The starting design was a 90-residue minibinder modelled with two helices lying against the PH domain of human Arf-GAP with coiled-coil, ANK repeat and PH domain-containing protein 1.

Target sequence: GLVMEGHLFKRASNAFKTWSRRWFTIQSNQLVYQKKYKDPVTVVVDDLRLCTVKLCPDSERRFCFEVVSTSKSCLLQADSERLLQLWVSAVQSSIA

Starting binder sequence: SRARALRAEIRELFRDIRDYRKGYRQQVRNARQGYRETMRELRDSSREARRAVLEKFLETLVDAAESARGAIGDARQRIRQLRRELRAVE

Folding the sequences together gives this model.
């Protein structure tokens, strides 16, 4: 079922390196996002059990964490310290 | 005290709004610089290749603005909620 949802900023992997705010969802061991309600979801991590999460204290932005899978990583920013801890905890519990 | 905790959270949210605005301005500056450099590298390239970079750049700017506006809006809504709670305590 649904484990966690909410807004996160995601750092783009293009040459512009901008931060885009998306609605993220953890459900069925997947991490997905969508730009707007009703948009098709984009799968970021297909199976969270195969990834790791790490905090990014040296990032230029506060409250950053990274979800690292076998093929790629995703740099994310939560809205607050409290939400950072909730997101990290939700990802970690999906790994276990 | 609860009132002190609520006021501290409100101050932190105002800081967050300031940081969202600053971050947005930094992103726009960085994206414009990246765009100029990319177009310089593509000056002899096809019109189609250059147009694709322009379109991606403009999409990036719109997305950055919408992202900042959304975050700022949510923070402002949280501040309003906390101010209601503070009035109830004081």
């Amino acid at each position: 079922g649904l484990v966690m949802e909410g807004h996160l900023f995601k750092r783009a992997s293009n040459a512009f390196k901008t931060w885009s705010r998306r609605w993220f969802t953890i459900q069925s061991n997947q991490l997905v996002y969508q730009k707007k309600y009703k948009d098709p979801v984009t799968v970021v991590v297909d199976d969270l059990r195969l990834c790791t999460v790490k905090l990014c204290p040296d990032s230029e932005r506060r409250f950053c964490f990274e979800v690292v899978s076998t093929s790629k990583s995703c740099l994310l920013q939560a809205d607050s310290e409290r939400l950072l801890q909730l997101w990290v905890s939700a990802v970690q519990s999906s790994i276990a | 005290s609860r009132a002190r905790a609520l006021r501290a959270e409100i101050r932190e949210l105002f800081r967050d709004i300031r940081d969202y605005r600053k971050g947005y301005r930094q992103q726009v500056r960085n994206a414009r610089q990246g765009y100029r450099e990319t177009m310089r590298e593509l000056r002899d390239s096809s019109r189609e290749a250059r147009r694709a970079v322009l379109e991606k750049f403009l999409e990036t700017l719109v997305d950055a603005a919408e992202s900042a506006r959304g975050a700022i809006g949510d923070a402002r809504q949280r501040i309003r909620q906390l101010r209601r709670e503070l009035r109830a305590v004081e």

On helix 1, binder E12, D16 and D19 formed salt bridges with the target's loop residue R62, while binder Y20 rested on target F9 and binder Q27 met target T18 and W19. Helix 2 ran from the target's F16 loop along the strand bearing S20, R21 and R22. All structures and binding effects here are computational predictions that experiments would have to confirm. Each trial altered the parent sequence, meaning the best design up to that point.

## Trial 1: position 71

Replacing A with Q at position 71 made predicted affinity much lower. On helix 2, the binder's alanine had nestled against the target's strand residues F9 and R21. The variant could not be placed reliably, but glutamine was probably too large for a space that suited a methyl group.

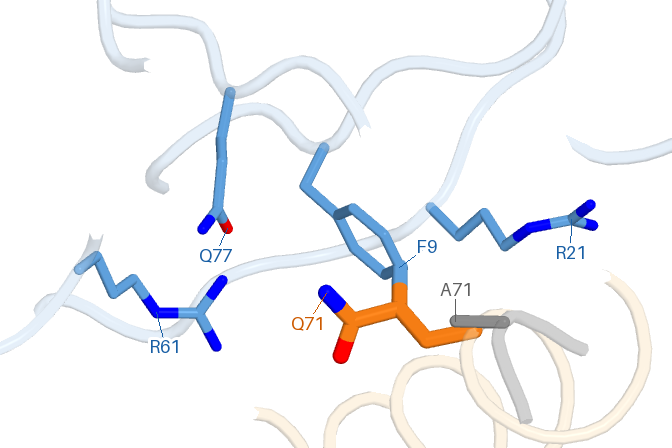
A to Q at binder position 71, with the old side chain in gray, the new one in orange and target F9, R21, R61 and Q77 in blue. Here and below, any dashes link polar atoms that lie close in one sampled model; the text counts only contacts that most of the models share.

## Trial 2: positions 23 and 67

G to K at position 23 and S to E at position 67 together gave much lower predicted affinity. Binder G23 had grazed target R61, while binder S67 lay against target S20 and R21, hydrogen bonding to the latter's backbone. No dependable binding arrangement emerged. Charge repulsion at 23 or crowding at 67 could have been responsible.

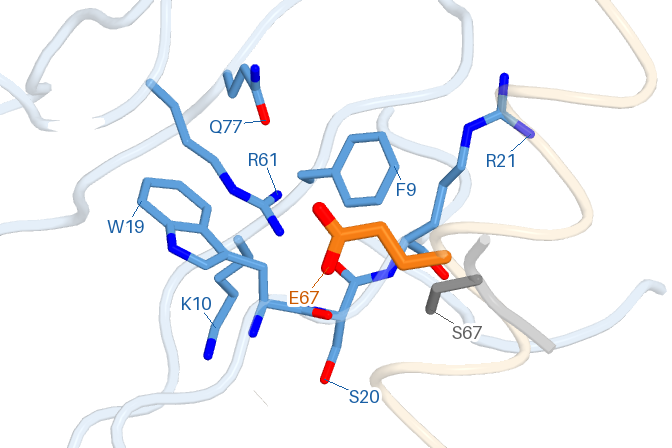
S to E at position 67, overlaid on the parent's pose near target W19, S20 and R21.

## Trial 3: positions 57 and 67

With F to L at position 57 and S to D at position 67, predicted affinity was lower. Leucine only brushed target F16, where phenylalanine had packed. Aspartate kept the bond to the target's R21 backbone but lost contact with S20. Binder D63 also lost its hydrogen bond to target S20, although binder Y20 gained one to target D79. Either replacement might have caused the decline.

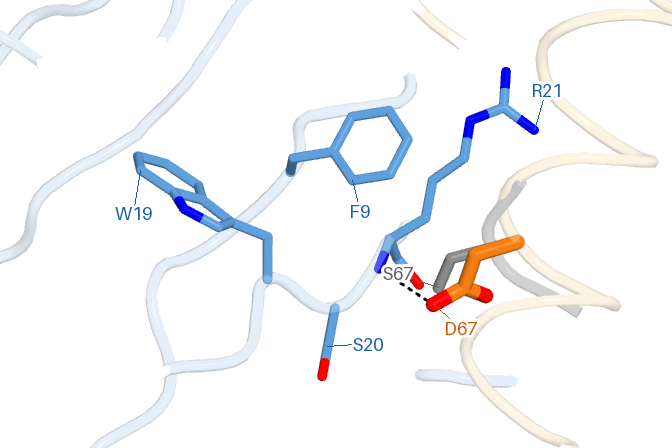
S to D at position 67, beside target F9, W19, S20 and R21.

## Trial 4: positions 63 and 71

Pairing D to T at position 63 with A to Q at position 71 left predicted affinity far lower. Binder D63 had hydrogen bonded to target S20 and formed a salt bridge with target R22, which neutral threonine cannot do. The new contacts were uncertain, and because the glutamine was already damaging alone, threonine's effect remained unknown.

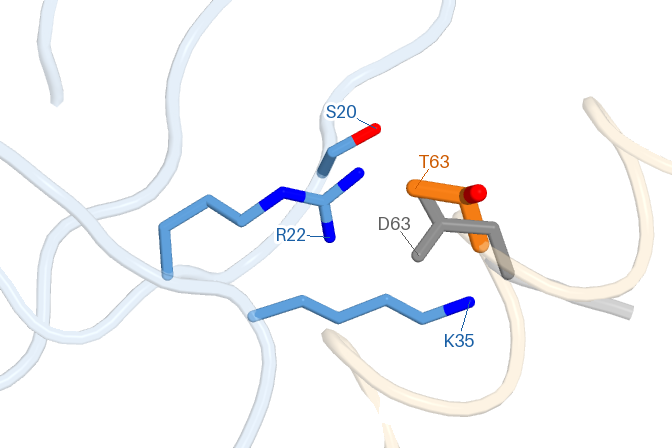
D to T at position 63, overlaid on the parent's pose near target S20, R22 and K35.

## Trial 5: position 27

Q to Y at position 27 lowered predicted affinity sharply. This helix 1 glutamine had touched target T18 and W19 and hydrogen bonded to the W19 backbone. The variant had no trustworthy placement, possibly because a bulky, rigid ring could not fit there and preserve that bond.

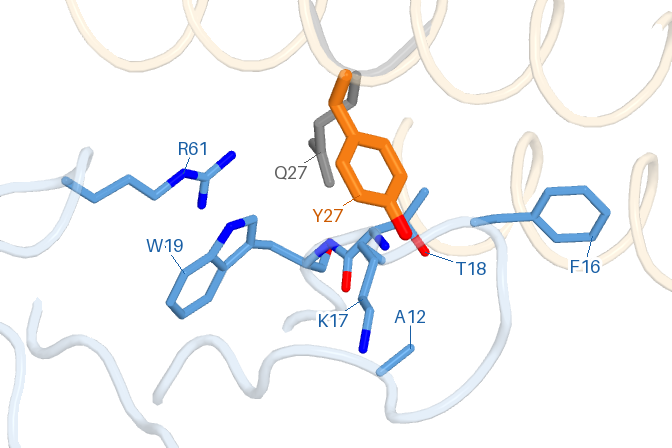
Q to Y at position 27, overlaid on the parent's pose near target T18, W19 and R61.

## Trial 6: positions 70 and 71

The replacements G to Y at position 70 and A to I at position 71 produced much lower predicted affinity. Binder G70 had skimmed target R21, next to the alanine's contact with target F9 and R21. No reliable complex was obtained. The added bulk plausibly held helix 2 away from the strands.

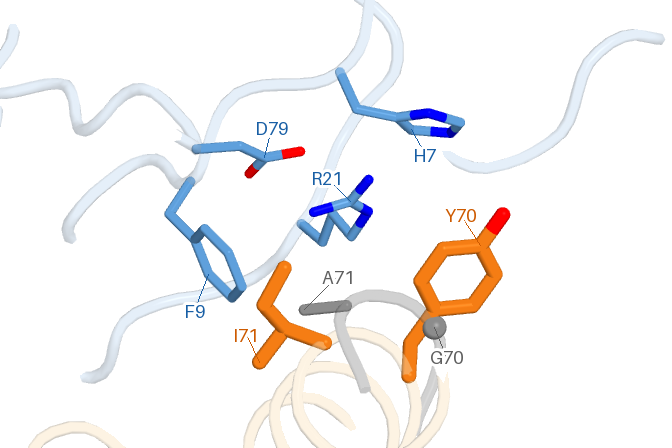
G to Y at position 70 and A to I at position 71, with target H7, F9, R21 and D79.

## Trial 7: positions 15 and 71

When R to A at position 15 accompanied A to Q at position 71, predicted affinity was far lower. Binder R15 had lain against target R62 despite their shared positive charge. The variant's placement was unresolved, and any benefit from removing that repulsion may have been masked by the glutamine.

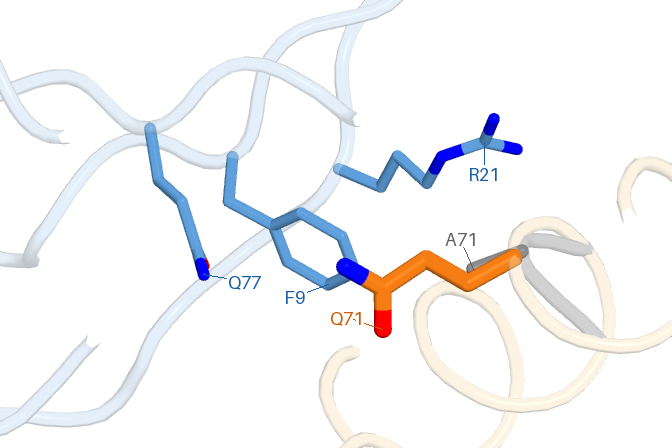
A to Q at position 71, overlaid on the parent's pose near target F9, R21 and Q77.

## Trial 8: positions 57 and 67

F to L at position 57 with S to N at position 67 resulted in much lower predicted affinity. The original residues had contacted the target's F16 and its S20–R21 stretch, respectively, and the new contacts could not be established. Neutral asparagine fared worse than aspartate had alongside the same leucine, suggesting that negative charge alone did not explain the difficulty at 67.

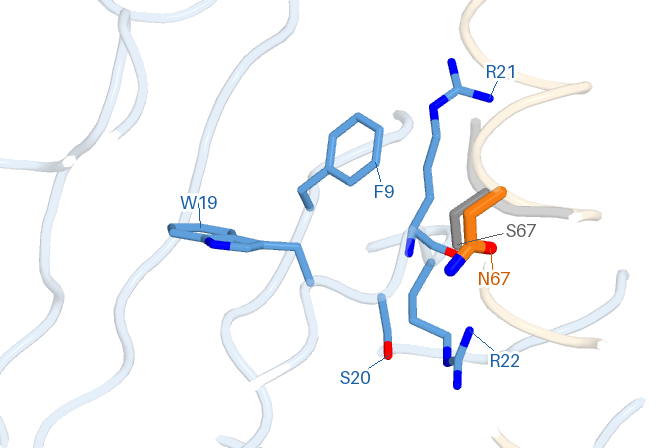
S to N at position 67, beside target F9, S20, R21 and R22.

## Trial 9: position 20

After Y to E at position 20, predicted affinity was far lower. The binder's tyrosine had leaned on target F9, and the variant found no convincing fit. Glutamate probably gave up that packing while bringing a negative charge near target D79.

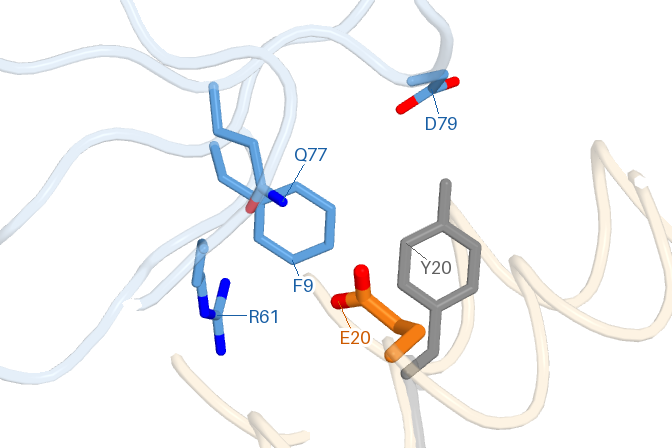
Y to E at position 20, overlaid on the parent's pose near target F9, R61, Q77 and D79.

## Trial 10: position 16

D to N at position 16 gave higher predicted affinity. The salt bridge to target R62 became a hydrogen bond, and asparagine added another to the backbone of target D79. Binder Y20 also gained a hydrogen bond to that aspartate. An amide can both donate and accept hydrogen bonds, which likely helped it link the two target residues. This variant became the parent sequence.

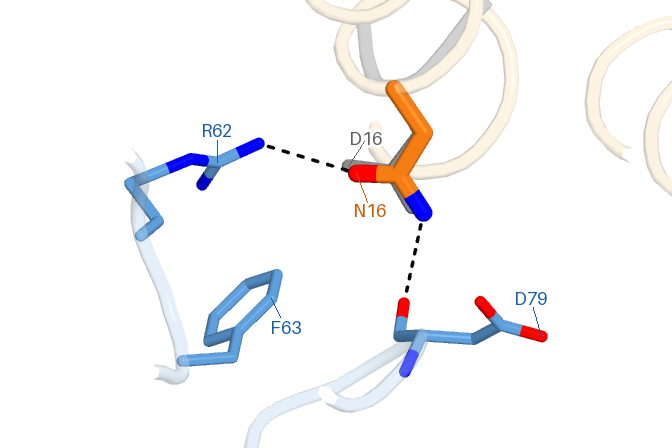
D to N at position 16, with target R62, F63 and D79.

## Trial 11: position 74

D to E at position 74 left predicted affinity essentially unchanged. The longer helix 2 side chain kept the salt bridge to target R21 and added a hydrogen bond to target H7, but approached the like charge of target D79. These effects may have cancelled, and the replacement was not kept.

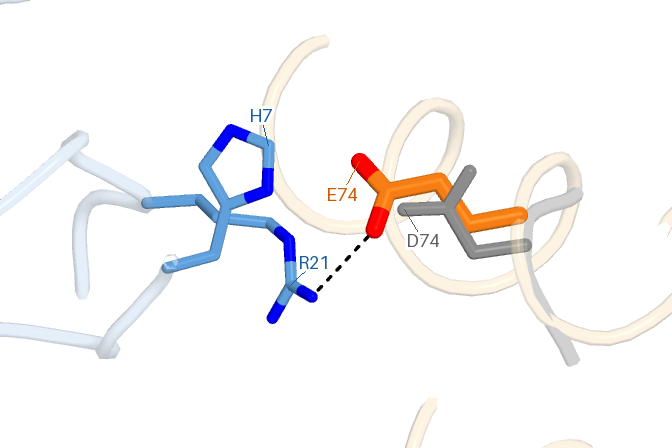
D to E at position 74, with target H7 and R21.

## Trial 12: position 67

On its own, S to D at position 67 lowered predicted affinity. The bond to the target's R21 backbone survived, but packing against S20 did not. Binder D63 lost its links to target S20 and R22, and binder N16 lost its hydrogen bond to target R62. Even a modestly larger side chain seemed to disturb how the binder sat.

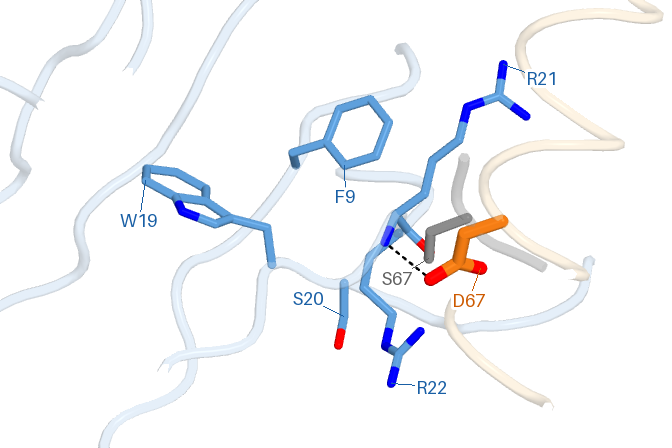
S to D at position 67, beside target F9, S20, R21 and R22.

## Trial 13: positions 27 and 57

With Q to D at position 27 and F to I at position 57, predicted affinity was higher. Aspartate retained contact with target T18 and the bond to the W19 backbone, and added a salt bridge to target R61. The backbone of binder G23 also hydrogen bonded to that arginine. Isoleucine, like phenylalanine, rested against target F16. The new charge pair was a plausible cause, although neither replacement was tested alone. Both entered the parent sequence.

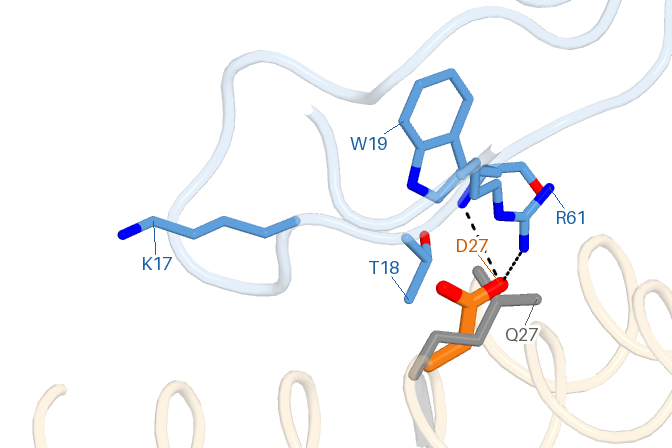
Q to D at position 27, with target K17, T18, W19 and R61.

## Trial 14: position 20

Y to R at position 20 made little difference to predicted affinity. Arginine still lay against target F9, exchanged the hydrogen bond to target D79 for a salt bridge, and hydrogen bonded to target Q77. Repulsion from nearby target R61 may have offset these additions. The parent sequence kept tyrosine.

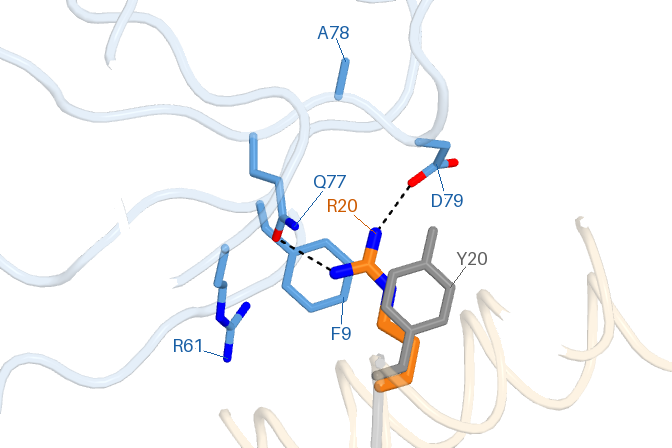
Y to R at position 20, with target F9, R61, Q77 and D79.

## Trial 15: positions 27 and 38

D to L at position 27 plus T to I at position 38 yielded lower predicted affinity. Leucine still touched target T18 but lost the polar links to target W19 and R61. Binder position 38 merely shifted its glancing contact from target A15 to F16. Binder Y20 and G23 lost their hydrogen bonds to the target, and binder K56 came away from target F16. These changes pointed toward position 27 without isolating it.

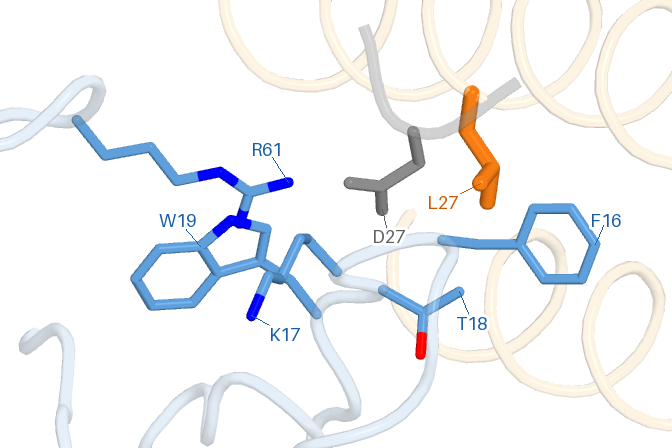
D to L at position 27, with target F16, T18, W19 and R61.

## Trial 16: positions 31 and 67

Combining A to V at position 31 with S to F at position 67 made predicted affinity lower. Valine met target F16 more fully than alanine had, but binder K56 and T60 lost contact with that ring. Phenylalanine stayed against target S20 and R21, without serine's bond to the R21 backbone or the contact serine by then made with target F9. Binder G23 also lost its bond to target R61. Either larger side chain could have displaced the helices.

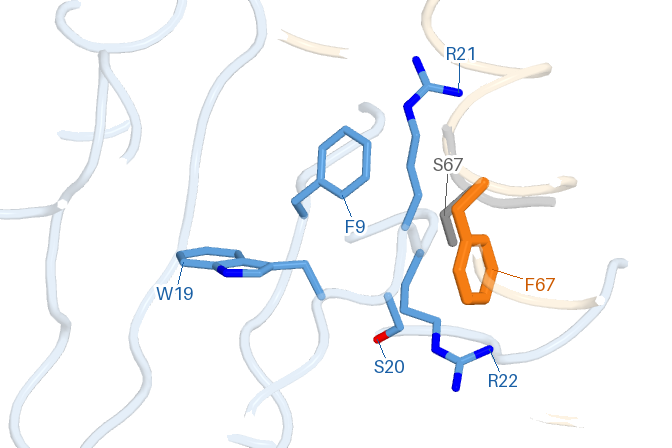
S to F at position 67, beside target F9, S20, R21 and R22.

## The final design and the target's preferences

The best design came from trial 13 and carried D to N at position 16, Q to D at position 27 and F to I at position 57. Its predicted affinity was much higher than the starting design's, and its interface was modelled with confidence.

Final binder sequence: SRARALRAEIRELFRNIRDYRKGYRQDVRNARQGYRETMRELRDSSREARRAVLEKILETLVDAAESARGAIGDARQRIRQLRRELRAVE

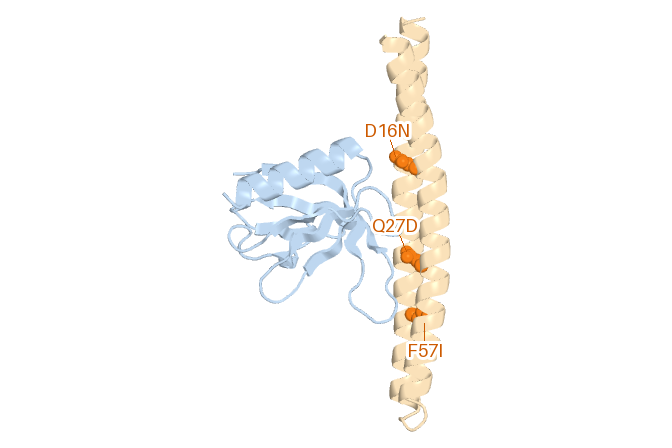
The final complex, with the target in pale blue, the binder in pale orange and side chains that differ from the start as orange spheres.

On binder helix 1, the predictions favored an amide at 16 linking target R62 and D79, and tyrosine or arginine at 20 to cover target F9 and reach D79. Aspartate at 27, engaging the target's R61 and W19 backbone, was favored together with hydrophobic isoleucine at 57 on helix 2, against target F16. Binder acids at 12, 19, 63 and 74 paired with target arginines, although their individual importance was not established.

Where helix 2 met the target's strands, the predictions favored small residues: serine at 67 for its bond to the target backbone, and alanine at 71 for close packing. They argued against larger side chains at either site, glutamate at 20 and tyrosine at 27, and less directly against leucine at 27.